Biochemist: The target is the bacterial CRISPR-associated endoribonuclease Cas2 2: MRLPYLVCYDISDEGRLNRVYRFMKGKGFHIQYSVFYCILTDVELKEMKAEILKLIHSRYDDVRIYPLPNNSLVAVLGVGDRIPDGVEVFY

The starting binder is a nanobody: QVQLVESGGGLVQPGGSLRLSCVDSRSLVSISIANWYRQAPGKERELVAALISEEKIWYADSVKGRFTISRDNAKNTVYLQMRDLKPEDTAVYYCNLLDIRTLQAAPWGQGTQVTVSS

How does it sit on the target?

Structural biologist: All structures and binding effects here are computed predictions, not experimental findings. Numbering runs sequentially along each chain, with no antibody scheme.

The nanobody covers a face of beta strands and a neighboring loop. Its I33 and N35 in CDR1, I52 in CDR2 and L98 in CDR3 surround target Y37. Binder L47 and W58 meet target I39, while N96, A105 and the framework's Y37 and W108 gather around target P69.

Biochemist: Should I expect the swap W58V to boost binding?

Structural biologist: No, expect a steep decline. W58 in CDR2 lies against target R2 and I39, and with valine there is no reliable bound arrangement. The small side chain probably cannot cover the surface that the broad indole ring spans. The starting design remains our baseline, the best so far.

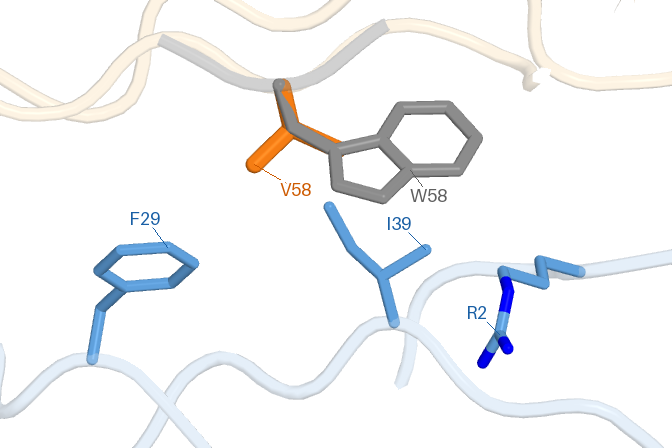
W58V overlaid on the earlier pose, with the old side chain gray, the new one orange and target R2, F29 and I39 blue. These views use one predicted model apiece and draw its polar contacts as dashes; only those that persist from model to model count as bonds in the text.

Biochemist: Following N96Y, how does the binder compare with the baseline?

Structural biologist: It is predicted to bind better, and becomes the baseline. Both side chains at this CDR3 position rest on target P69. Aromatic rings often stack well on proline, which might help. However, binder L98 loses target Y37 and L68, and A105 loses target P69, so the contacts alone don't explain the gain.

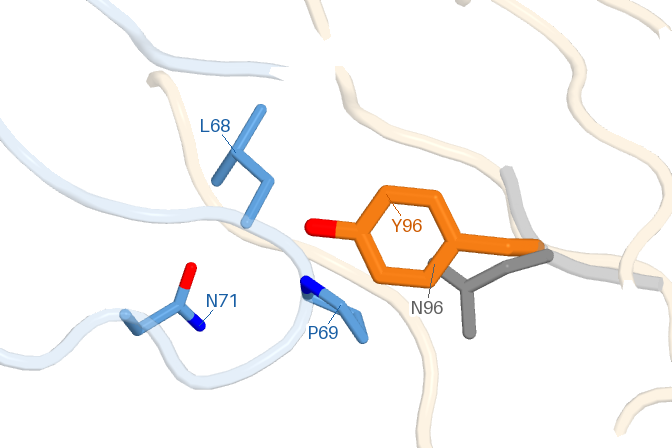
N96Y with target L68, P69 and N71.

Biochemist: How would you tag N35F/I52V/I100V: better, worse or tie?

Structural biologist: Worse, by a wide predicted margin. In the baseline, N35 hydrogen-bonds to target Y37, I52 touches target F29 and Y37, and the backbone of I100 in CDR3 bonds to target Q32. The variant cannot be placed confidently. Phenylalanine adds bulk and cannot make asparagine's hydrogen bond, but this trial doesn't separate that from the two shortened side chains.

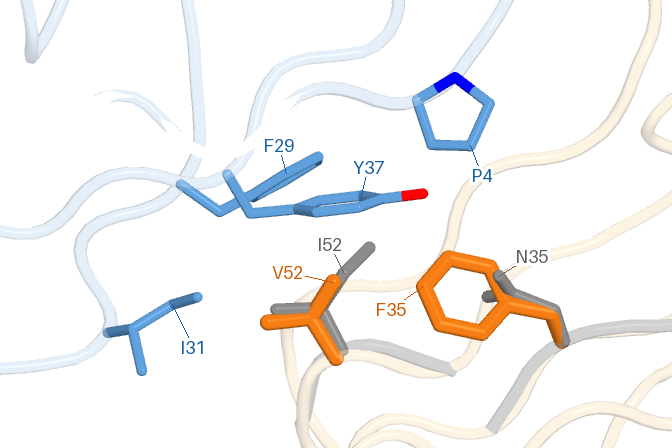
I52V and N35F with target P4, F29, I31 and Y37.

Biochemist: True or false: relative to the baseline, I33M/Y96T/L98P would favor binding.

Structural biologist: False; it is expected to disfavor binding strongly. The swaps alter three contacts: I33 with target I31 and Y37, Y96 with target P69, and L98 with target L6. No convincing complex emerges. Proline might distort the base of CDR3, though the flexible methionine or the lost ring could also matter.

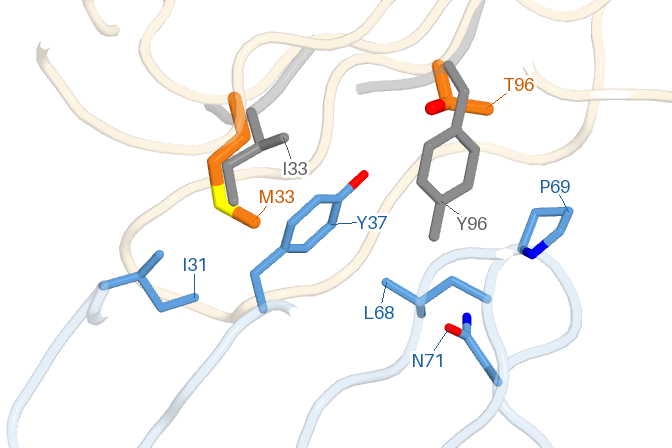
I33M and Y96T overlaid on the earlier pose, with target I31, Y37 and P69.

Biochemist: What consequence does I33V have for binding?

Structural biologist: Predicted binding becomes weaker. Isoleucine in CDR1 reaches both target I31 and Y37, whereas valine, one carbon smaller, keeps only the tyrosine. The binder's own Y37 gains a hydrogen bond to the backbone of target L68, but that apparently fails to repay the lost hydrophobic contact.

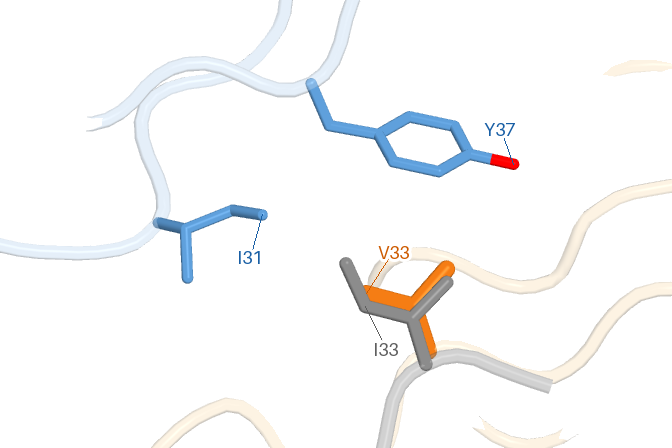
I33V with target I31 and Y37.

Biochemist: Should I expect a boost from A34V/I52K/Y96N?

Structural biologist: No, expect a large drop. A34 in CDR1 has no stable target contact, I52 sits against target F29 and Y37, and Y96 covers target P69. The variant has no dependable pose. Lysine's charge may suit that aromatic patch poorly, while valine could disturb the nanobody's own packing, and Y96N undoes an earlier gain.

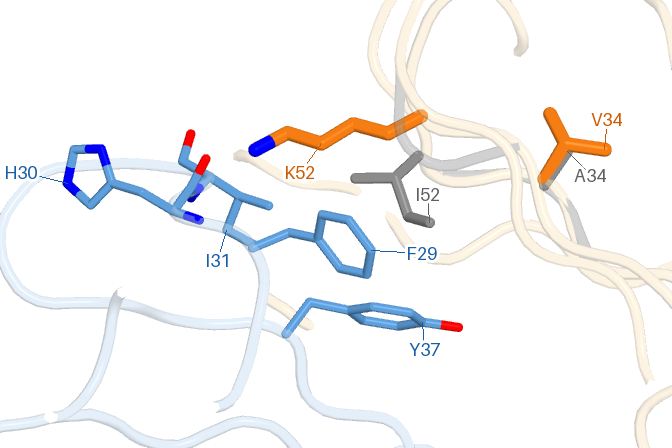
I52K and A34V overlaid on the earlier pose, with target F29, H30, I31 and Y37.

Biochemist: With I100P, how does binding compare with the baseline?

Structural biologist: It is modelled as far worse. The I100 backbone hydrogen-bonds to target Q32, and with proline the binder's placement becomes uncertain. Proline lacks an amide hydrogen and restricts backbone angles, so it plausibly disrupts either that bond or the shape of CDR3.

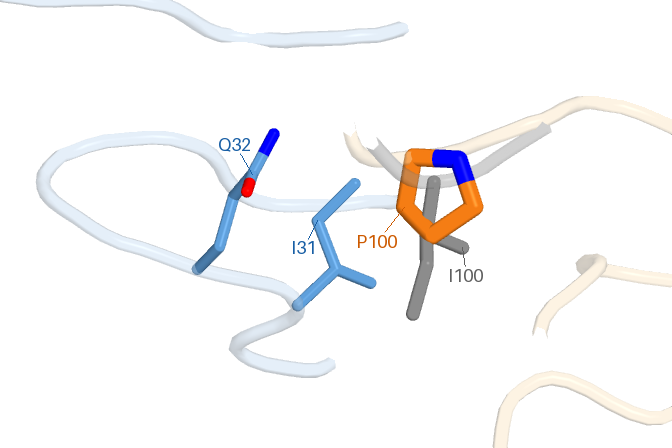
I100P with target I31 and Q32.

Biochemist: Better, worse or tie for Y96I/L98Y/R101S?

Structural biologist: Worse, by prediction. I96 still meets target P69. Y98 gives up leucine's contact with target L6, touching L68 and hydrogen-bonding to N71 instead, and S101 loses arginine's glancing contact with target Q32. The whole binder shifts, perhaps to accommodate the larger ring, so a new hydrogen bond need not mean a better fit.

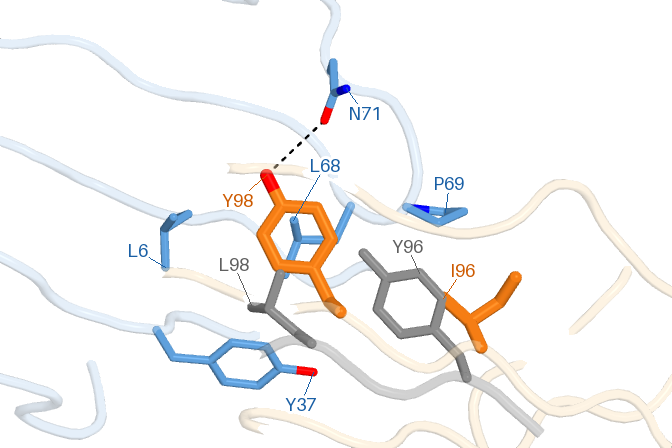
L98Y and Y96I with target L6, L68, P69 and N71.

Biochemist: True or false: I52V/Y96N/A105S would favor binding.

Structural biologist: True, the predictions say, and all three swaps enter the baseline. V52 keeps target F29 and Y37, while N96 only grazes target P69. Where A105 merely brushed target N71, S105 nestles against P69 and N70 and forms hydrogen bonds with N70 involving both backbones. Binder L98 regains target Y37 and L68, and E46 regains target M1, although binder Y37 leaves target P69. A small polar residue seems well suited to this target loop, but no swap is isolated here.

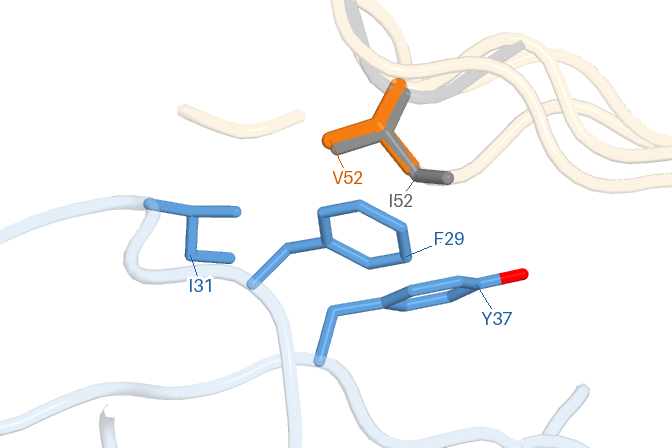
I52V with target F29, I31 and Y37, the old binder overlaid on the new pose.

Biochemist: What does K56N/I100R/S105L do to binding?

Structural biologist: It becomes much weaker in the prediction. N56 in CDR2 retains lysine's contact with target F29. R100 keeps the backbone bond to target Q32, and also touches target I31 and bonds to its backbone. But L105 trades target P69 and N70 for L68, and binder L103 also loses its backbone bond to N70. Losing those loop bonds may outweigh the additions.

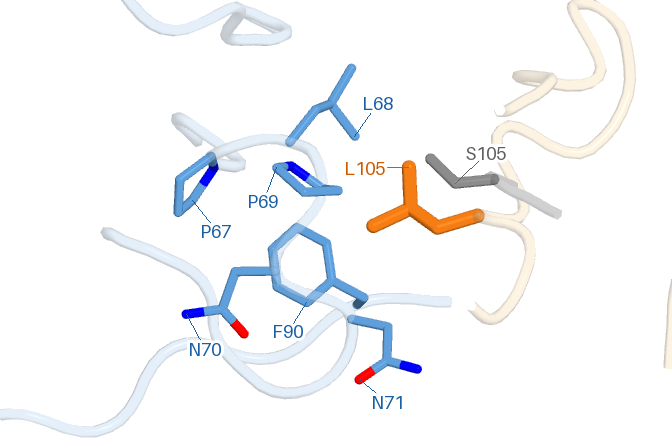
S105L with target L68, P69, N70 and N71.

Biochemist: Should I expect L98I/T102Y/S105I to improve binding?

Structural biologist: No, expect a sharp decline. Within CDR3, I98 holds target Y37 and L68 but loses L6, and Y102 skims target E88 and V89 where threonine skimmed V74. I105 lies on target L68 and P69, and the bonds from binder positions 103 and 105 to target N70 disappear again. Hydrophobic bulk looks like a poor substitute for them.

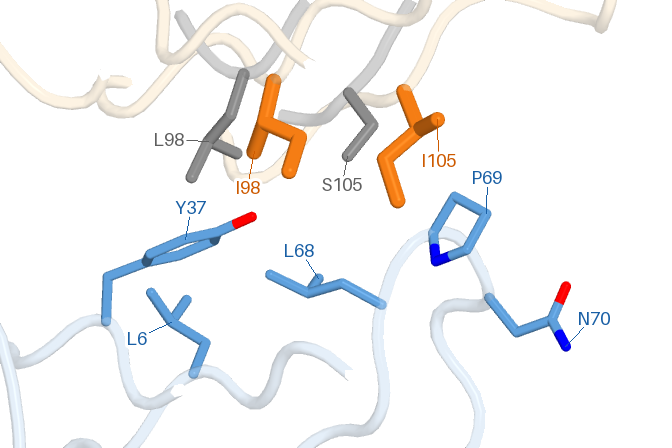
S105I and L98I with target L6, Y37, L68, P69 and N70.

Biochemist: Following A50S/L103I/Q104A, how does the binder compare?

Structural biologist: It is predicted to bind worse than the baseline. S50 in CDR2 turns alanine's packing against target Y37 into a hydrogen bond. In CDR3, I103 keeps target L6 but loses V35 and the backbone bond to N70, while A104 loses glutamine's contact with target L73. Binder I33, L98 and I100 also lose their links to target I31, Y37 and Q32, respectively, suggesting a general loosening.

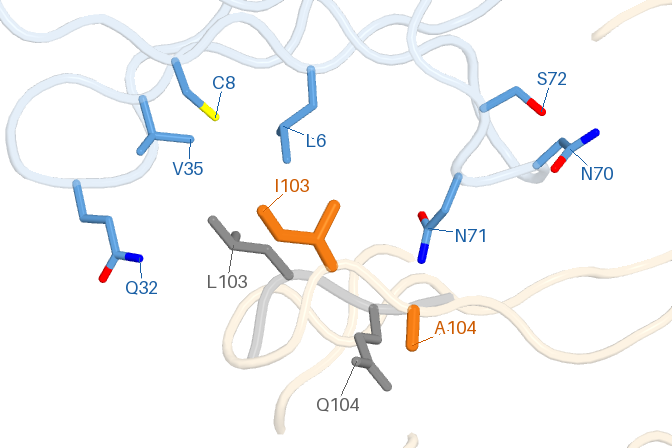
L103I and Q104A with target L6, Q32, V35 and N70.

Biochemist: Which tag fits I31T/N35T/A106S: better, worse or tie?

Structural biologist: Better, as computed, so this becomes the baseline. Binder positions 31 in CDR1 and 106 in CDR3 have no persistent target contact before or after. T35 only brushes target Y37, giving up asparagine's hydrogen bond. The contacts don't account for the improvement; an effect on the binder's own loops is possible.

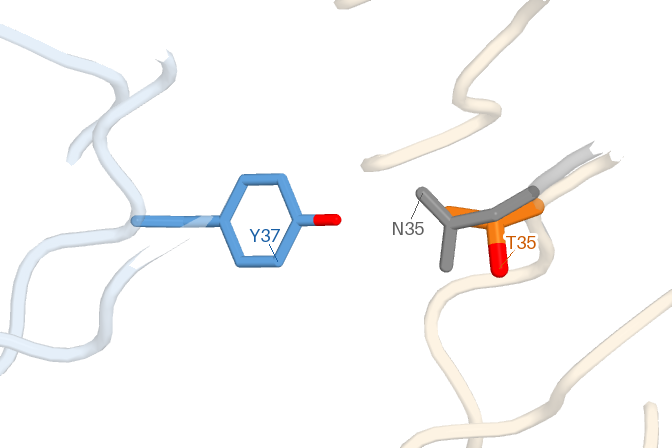
N35T with target Y37.

Biochemist: True or false: T35Y/V52L/S105Y would favor binding over that baseline.

Structural biologist: False; predicted binding falls steeply. T35 sits beside target Y37, V52 meets target F29 and Y37, and S105 touches target P69 while bonding to N70. All three grow, and no trustworthy pose results. Crowding is a reasonable guess, though I can't assign it to one position.

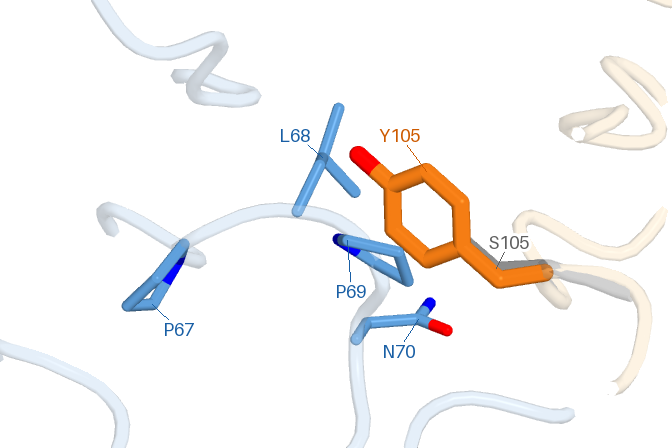
S105Y overlaid on the earlier pose, with target P67, L68, P69 and N70.

Biochemist: What is the consequence of I33V/W58L/I100F?

Structural biologist: Binding is expected to become far weaker. In the baseline, I33 bridges target I31 and Y37, W58 spans target R2, F29 and I39, and I100 leans on target I31. The variant's placement is unresolved. I33V and a smaller residue at 58 each scored as setbacks alone, so the phenylalanine need not be responsible.

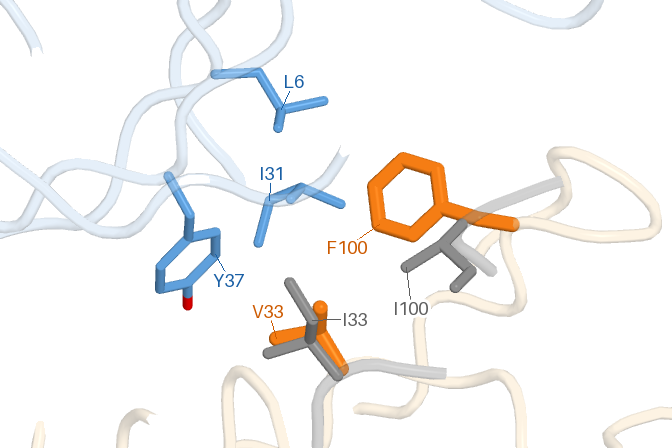
I100F and I33V overlaid on the earlier pose, with target L6, I31 and Y37.

Biochemist: Should I expect T35S/L98M/S105K to boost binding?

Structural biologist: No, a large decline is likely. The swaps trim T35 beside target Y37, make position 98 more flexible where leucine meets target Y37 and L68, and replace the serine bonded to target N70. There is no reliable complex to inspect, but a long, charged lysine may prevent close approach to that loop.

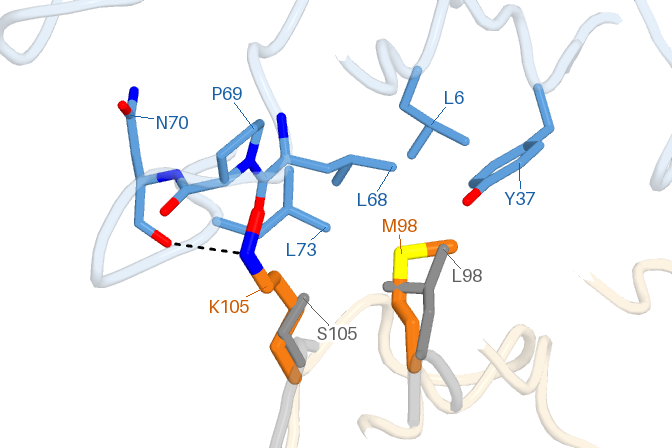
S105K and L98M with target Y37, L68, P69 and N70.

Biochemist: After V52M/L98Y/Q104S, how does the binder compare with the baseline?

Structural biologist: Its modelled binding is worse. M52 retains target F29 and Y37, Y98 keeps target L68 but exchanges Y37 for L6, and S104 loses faint contacts with target N70 and G86. The binder shifts: its S53 reaches target F29 and S105 bonds to the backbone of target P69, but the backbone-mediated bonds from L103 and S105 to target N70 vanish. Both trials containing L98Y move the pose, hinting that the ring fits awkwardly.

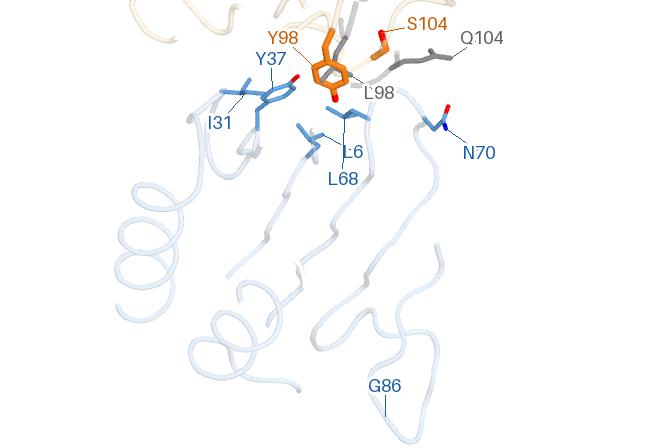
L98Y and Q104S with target L6, Y37, L68, N70 and G86.

Biochemist: Which design comes out best overall?

Structural biologist: The one carrying I31T/N35T/I52V/A105S/A106S, with position 96 back at asparagine: QVQLVESGGGLVQPGGSLRLSCVDSRSLVSTSIATWYRQAPGKERELVAALVSEEKIWYADSVKGRFTISRDNAKNTVYLQMRDLKPEDTAVYYCNLLDIRTLQSSPWGQGTQVTVSS

It is predicted to bind far better than the start, with a confidently modelled interface.

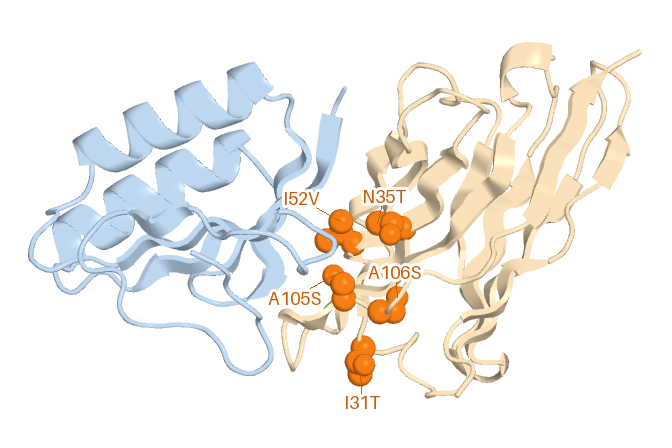
The final complex, with the target pale blue, the binder pale orange and side chains that differ from the start as orange spheres.

Biochemist: So what does this target want from a binder?

Structural biologist: The predictions favor hydrophobic coverage of its strands and hydrogen bonds to its N70 loop. On the strands, that means a broad tryptophan at binder 58 over target R2, F29 and I39, and isoleucine at 33 reaching target I31 and Y37. The binder's aliphatic L47, V52, L98 and I100 fill out the surface. At the loop, the favored design has a small serine at 105 and the L103 backbone bonding to target N70, with N96 and W108 against target P69.

Single swaps argue against shrinking binder 33 or 58 to valine, or putting proline at 100. Combined swaps suggest, less firmly, avoiding bulky residues at 105, aromatics at 35, lysine at 52 and tyrosine at 98.